Student: The target is a DUF4440 domain-containing protein from Gammaproteobacteria: MSDLSDIKKTREHWYTAYFQGDTDVLQKIEASDFYVTSPKGKEDRVTRYDTIKQAMEKGKWFKTSITLEEDALEYLLNDRKAMVLGHGRTIENGAPLLEMAFEEKWVKSKSGWQVQALHLNKVS

The starting antibody Fv, numbered sequentially along each chain, is: VH: EVQLVESGGGVVQPGGSLRLSCVASGFTLSSSDMNWVRQAPGKGLEWVAFVKPGKDKQYYAESVRGRFTISRDDSKNTVFLQMDSLRPEDTAIYYCAKTPVYPFSSDGGFQFAHWGQGTLVTVSS VL: QSALTQPASVSGSPGQSITISCTGTSSDIGDDDSFSWYRQHPGEAPKAIIFDNEFRVSGISNRFSGSKFGNTASLTISGLQAEDEADYYCAAAATKYNALFGGGTKVTVL

The two are predicted to dock like this:
């Protein structure tokens, strides 16, 4: 399979694991130095997983049919790294829930493609 | 799929005016920076102008500042270039171009991911 | 208005590798030093090849690669083929509000 096809497939698994709160699967897809940056600051992988686990215990993580719509996707790659740029929105029961611009940085490891960074900003 | 379709080109005398349109589809125009780039016959590419999302966020090449006005109507998925006081050196194919959407767009730069097929403007007497 | 210097032409034989340079001055190139590359076949609109110095836009053959040293960007085409015959332009930001293109390089496949 091509690098682009592998990245697209892994991204689908990544989003599925995230909305399910499956930190075991996230740990396999996200690089060990993975972080998220937003206007509120930088969040490392450990903090991210603790937040997900606590929300899952309290029943406050995503529970219902959530769908992801994306537009303006740009895939940029070389043999070792990739970037995915775009605009996305989550839809709950037919209504938009969250709308973001994003930049994903991917790296190719021995075990396959992993996401190394996610940069987010809310769109107006 | 992203599509950009330019129109409004034609032949005009020096000192005249034209208004170009770029109709966009396949993406959310209101989140994107949009550009005009031109190419004189037999010459290279020259960036002309861009407009950011939001109010009064237009920027111009020095060669056209004060004569050209870029604008957008996001409800119609359309970007415009109003060209006034046209000169023979404005003769070119005018392309509409879209940059990627970045979360922090101030550092995304001028990376023209999608281009229309262009519209020809000829300024001659 | 050209602030980025490219050679006027580069040629090579099928199967060879060629490199196109694009040089700015430190006063003309913004702090991010991010170069992009575009290919234009005769009679067609430009098409993006490389963004951010080294990343291929999806759909572009891995025969194309980009790099940057100082204020010089390079586009390399390996395994040269007849369809690579085209004009190639580099671009970079002069400021956050102004863009520059190189003068273009005509690639000929012999």

Tutor: All structures and binding effects here are model predictions, so experiments might show something different.

Student: What does VH Y102W with VL F51T do?

Tutor: VH Tyr102, in CDR-H3, rests on target Leu85, and VL Phe51, in the framework, on target Leu76. Predicted affinity falls sharply, with no reliable pose. Threonine may be too short to cover its leucine, or tryptophan too bulky.

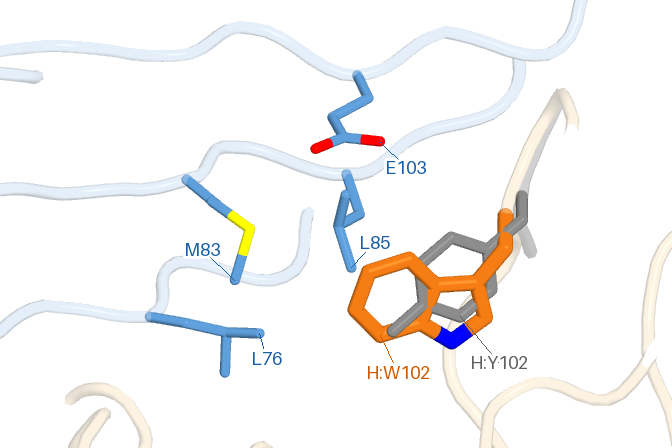
VH Y102W near target Leu85 and Glu103, with the old side chain gray, the new one orange and target residues blue. Dashes in these pictures mark polar contacts in a single prediction; the text follows the consensus of the predictions, so the two can differ.

Student: How about VH S31D/P103N/F104L?

Tutor: VH Ser31 grazes target His87. VH Pro103 lies against target Ala101 to Glu103 and His119 to Asn121, while VH Phe104 meets target Ser38, Pro39 and Asn121. The edits are predicted to destabilize the complex severely, leaving its arrangement uncertain. Polar asparagine may suit proline's snug site poorly.

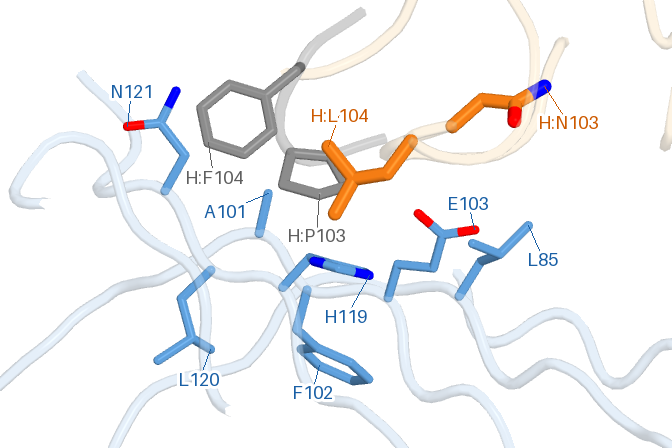
VH P103N/F104L, overlaid on the earlier pose, near target Phe102 and Asn121.

Student: And VH S31R with VL F55T?

Tutor: Besides VH Ser31, this replaces VL Phe55 in CDR-L2, which covers target Leu76, Leu77, Lys81, Ala82 and Met83. Predicted affinity drops steeply, and no convincing pose emerges. Threonine probably leaves that largely hydrophobic patch underfilled, though arginine could also contribute.

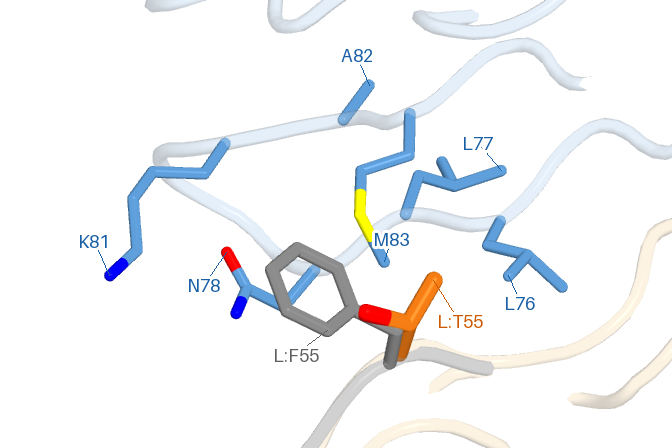
VL F55T, overlaid on the earlier pose, near target Leu76 and Met83.

Student: What about VH S32Y with VL F55L?

Tutor: VH Ser32, in CDR-H1, has no lasting contact, and VL Phe55 covers that same patch. The pair is predicted to stabilize the complex and becomes the current lead. VH Tyr32 packs against target Ala72 and His87 and hydrogen-bonds to the histidine, while VL Leu55 retains most of the patch. VH Val101 also reaches target Ala101, though VL Arg56 loses its salt bridge to target Asp79. Tyrosine's added reach plausibly helps, but the edits are not tested apart.

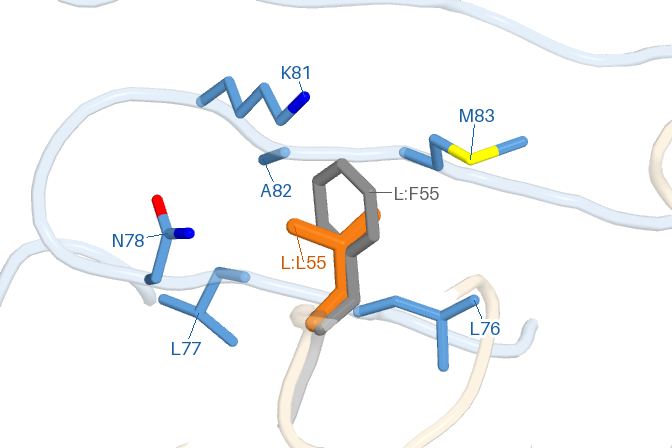
VL F55L near target Leu76, Lys81 and Met83.

Student: From there, what does VH P100G/F104M do?

Tutor: VH Pro100 sits against target Glu74 and Leu85, and VH Phe104 now touches target Ser38 and His119 to Asn121. Predicted affinity falls. VH Met104 finds target Ala101 and Phe102, but VH Gly100 scarcely reaches proline's partners, and VH Val101 and Pro103 lose target Ala101. Glycine may loosen the loop.

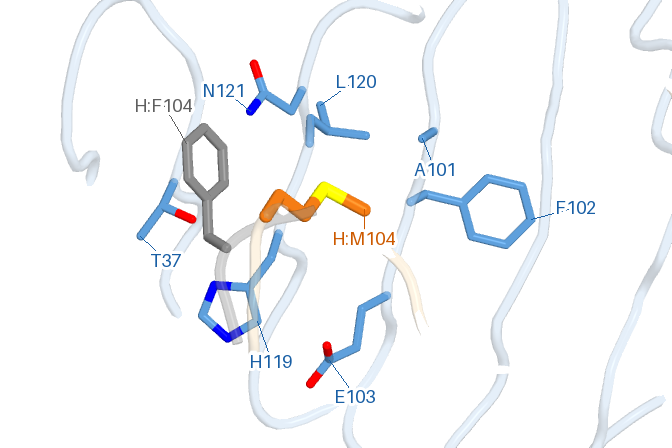
VH F104M near target Phe102 and His119.

Student: And VH S31T with VL S58L?

Tutor: VH Ser31 now leans on target His87. VL Ser58 touches target Leu4 and Tyr75, with a backbone hydrogen bond to the tyrosine. The model predicts strong destabilization. VH Thr31 gains a hydrogen bond to target His87, and VL Leu58 keeps the backbone bond but loses its packing against target Tyr75. CDR-H3 also slips off target Ala101. These small shifts hardly explain so large a loss.

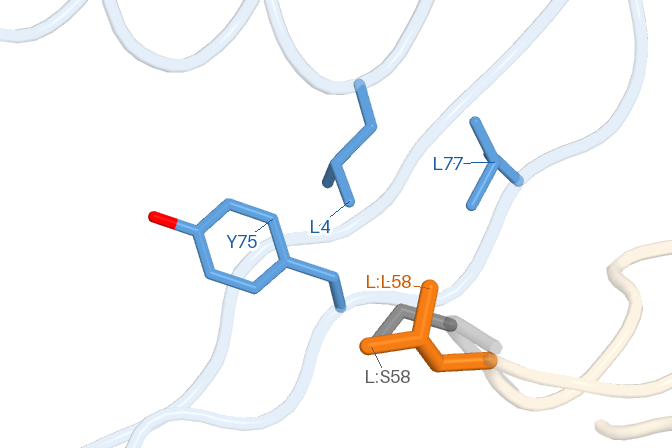
VL S58L near target Leu4 and Tyr75.

Student: What happens with VH F104N and VL S58R?

Tutor: VH Phe104 lies by target Ser38 and His119 to Asn121, and VL Ser58 by target Leu4 and Tyr75. Predicted affinity falls a long way. VH Asn104 makes no lasting contact, and VL Arg58 brings positive charge near target Lys8, which may repel it.

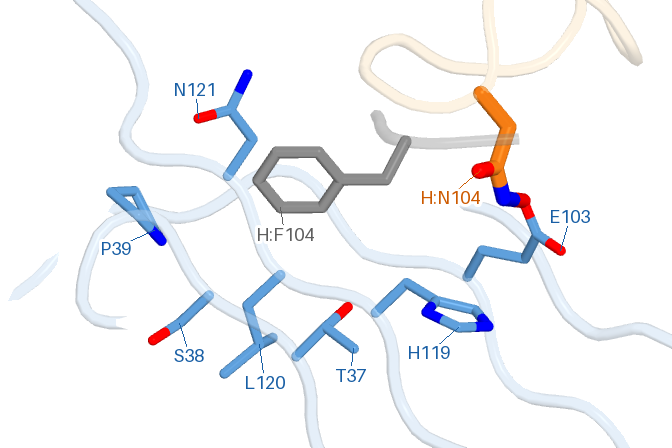
VH F104N near target Ser38, His119 and Asn121.

Student: How does VH F104D/G109R fare?

Tutor: It replaces the same phenylalanine, along with VH Gly109, which has no steady partner. Predicted affinity rises, making this the current lead. Neither new residue holds on to the target, although VH Tyr102 gains contact with target Glu103. The contacts leave the gain largely unexplained, but the phenylalanine is evidently dispensable here.

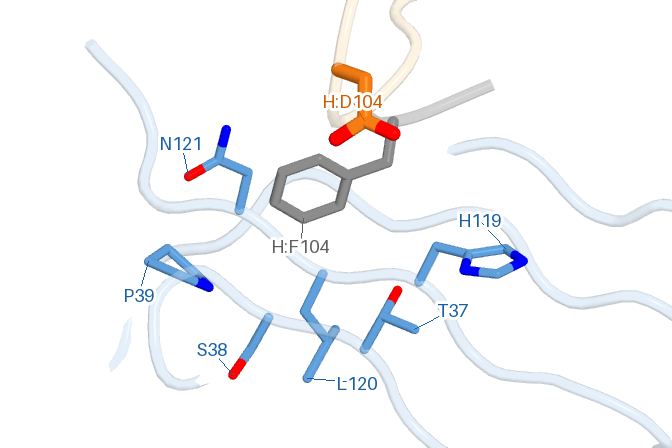
VH F104D near target Ser38, His119 and Asn121.

Student: What about VL F51H/L55G?

Tutor: Both original residues touch target Leu76, and VL Leu55 also meets target Leu77, Asn78, Lys81 and Met83. This is predicted to destabilize the complex greatly, and no dependable pose remains. A more polar ring and a missing side chain probably strip away hydrophobic cover.

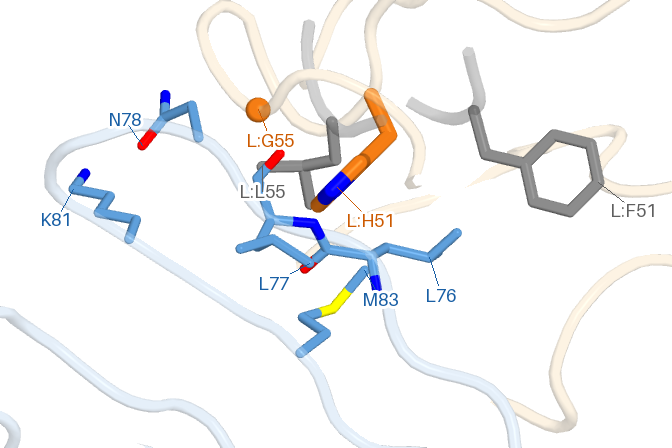
VL F51H/L55G near target Leu76 and Met83.

Student: And VH Y102R/P103V with VL V57P?

Tutor: VH Tyr102 touches target Leu85 and Glu103, VH Pro103 lies on the strands around target Phe102 and Leu120, and VL Val57 meets target Leu76. The combination is predicted to stabilize the complex and is carried forward as the current lead. VH Arg102 and VL Pro57 keep their leucine contacts. VH Val103 trades a backbone hydrogen bond to target Asn121 for one to target Glu103. VH Asp104 now bonds to that glutamate through its backbone too, and forms a salt bridge with target Lys105. Unlike proline, valine has a backbone NH, which may help the loop pair with the strand.

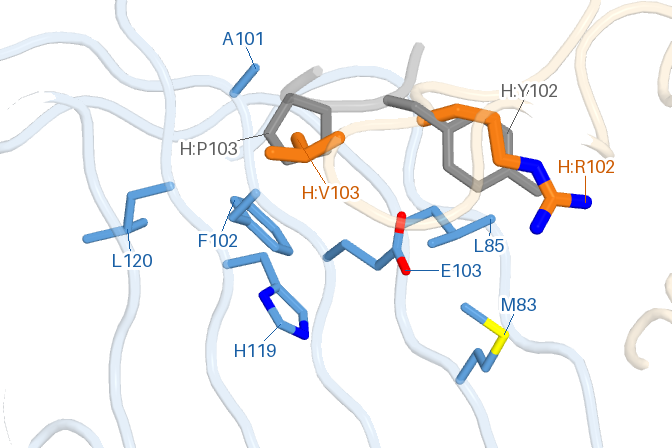
VH Y102R/P103V near target Leu85, Glu103 and His119.

Student: What does VH D104N with VL L55V/R56I do?

Tutor: VH Asp104 pairs with target Lys105, despite lying near the like-charged target Glu103. VL Leu55 covers the patch around target Met83, and VL Arg56 bonds to target Leu77 backbone to backbone. Predicted affinity falls heavily. VL Ile56 preserves that bond, but neutral VH Asn104 forfeits the salt bridge and shorter VL Val55 loses target Asn78 and Met83. Either loss could matter.

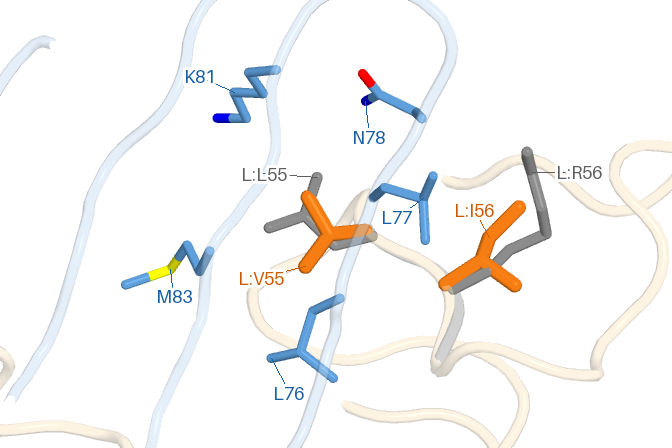
VL L55V/R56I near target Leu77 and Met83.

Student: How about VH R102L/S105F?

Tutor: VH Arg102 rests on target Leu85, and VH Ser105 hydrogen-bonds to target Glu103 through backbone and side chain. The prediction is a less stable complex. VH Leu102 loses its contact, while VH Phe105 packs against target Glu103, His119 and Asn121 without serine's bonds. VH Arg109 gains a salt bridge to that glutamate, but VH Val103 loses its backbone bond there. Disturbed strand pairing may outweigh the additions.

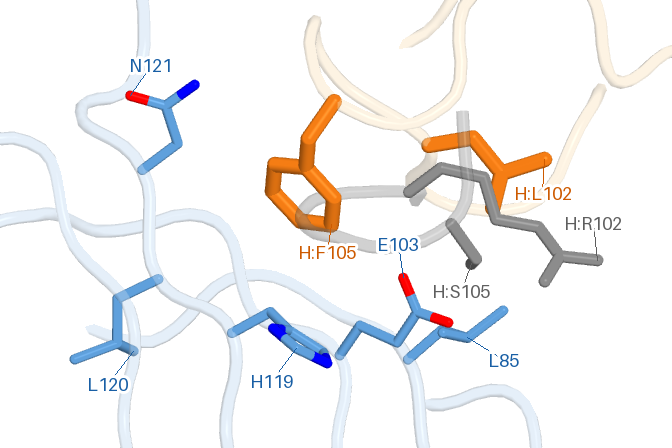
VH R102L/S105F near target Leu85 and Glu103, with the earlier binder overlaid on the new pose.

Student: And VH V101G with VL F51Y/S58A?

Tutor: VH Val101 sits on target Gly86, His87 and Ala101. VL Phe51 meets target Leu76, and VL Ser58 target Leu4 and Tyr75. Predicted affinity declines. Both new VL residues keep those contacts, whereas VH Gly101 only skims the surface and VH Asp104 loses its backbone bond. Removing valine's packing seems the likeliest cause.

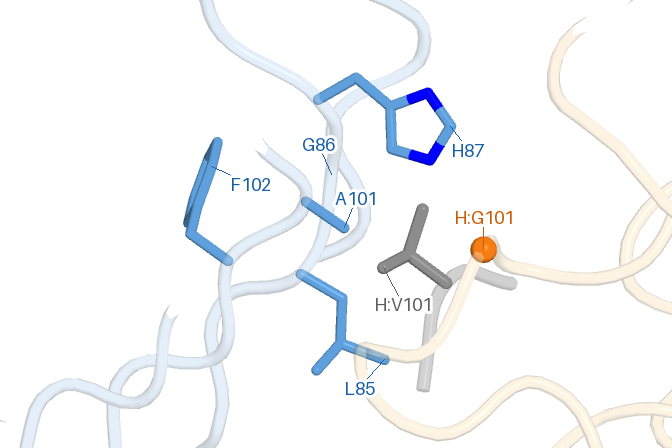
VH V101G near target Gly86, His87 and Ala101.

Student: What about VH Y32F/R102H with VL L55A?

Tutor: VH Tyr32 hydrogen-bonds to target His87, VH Arg102 touches target Leu85, and VL Leu55 spans target Leu76 and Met83. A large destabilization is predicted, with no trustworthy pose. Phenylalanine lacks tyrosine's hydroxyl and alanine lacks leucine's reach, so several supports may go at once.

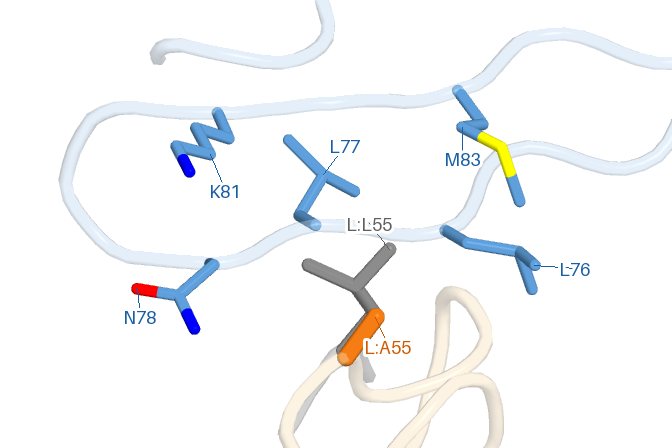
VL L55A near target Leu76 and Met83.

Student: How does VH P100K with VL F51W fare?

Tutor: VH Pro100 lies against target Glu74 and Leu85, and VL Phe51 against target Leu76. Predicted affinity is much lower. VH Lys100 keeps the leucine but forms no salt bridge with target Glu74, which VL Trp51 now touches. VH Arg102 loses its packing and VH Val103 its backbone bond, suggesting that the bulkier residues displace CDR-H3.

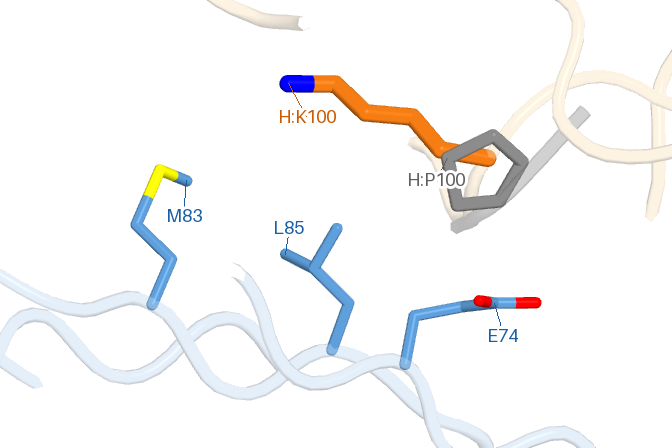
VH P100K near target Glu74 and Leu85.

Student: And VH S105R with VL L55I?

Tutor: VH Ser105 bonds to target Glu103, and VL Leu55 fills the patch around target Met83. These edits are predicted to destabilize the complex badly, and the pose is unresolved. Arginine may be too long despite its complementary charge, or isoleucine may branch too near the backbone.

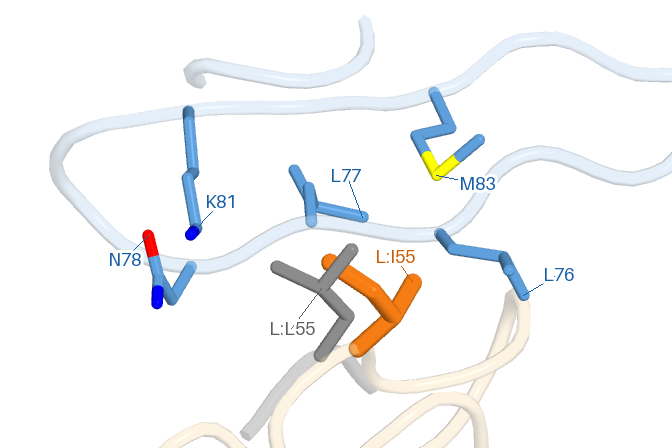
VL L55I, overlaid on the earlier pose, near target Leu76 and Met83.

Student: Which design is best overall?

Tutor: The current lead, carrying VH S32Y/Y102R/P103V/F104D/G109R and VL F55L/V57P. Its predicted affinity is far above the start's, and its interface is confidently modelled: VH: EVQLVESGGGVVQPGGSLRLSCVASGFTLSSYDMNWVRQAPGKGLEWVAFVKPGKDKQYYAESVRGRFTISRDDSKNTVFLQMDSLRPEDTAIYYCAKTPVRVDSSDGRFQFAHWGQGTLVTVSS VL: QSALTQPASVSGSPGQSITISCTGTSSDIGDDDSFSWYRQHPGEAPKAIIFDNELRPSGISNRFSGSKFGNTASLTISGLQAEDEADYYCAAAATKYNALFGGGTKVTVL

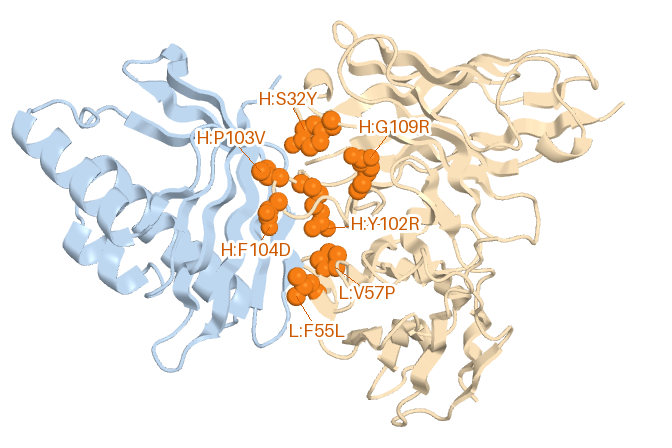
The final complex, with the target pale blue, the binder pale orange and side chains that differ from the start as orange spheres.

Student: So what does this target want from a binder?

Tutor: The predictions favor close packing on its strands, with backbone hydrogen bonds along their edges. In VH, that means Tyr32 against target His87, compact nonpolar Pro100, Val101 and Val103 over the surface around target Leu85 and Ala101, and Arg102 lying on that leucine. Acidic VH Asp104 pairs with target Lys105, and small, polar VH Ser105 with target Glu103.

In VL, they favor Phe51, Leu55 and Pro57 around target Leu76, Glu54 beside target Arg80 and Lys81, and backbone bonds from Arg56 and Ser58 to target Leu77 and Tyr75.

They disfavor glycine at VH 100 or 101, bulk at VH 105 or VL 58, and small or beta-branched residues at VL 55. Since every design combines edits, each single-position preference remains an inference.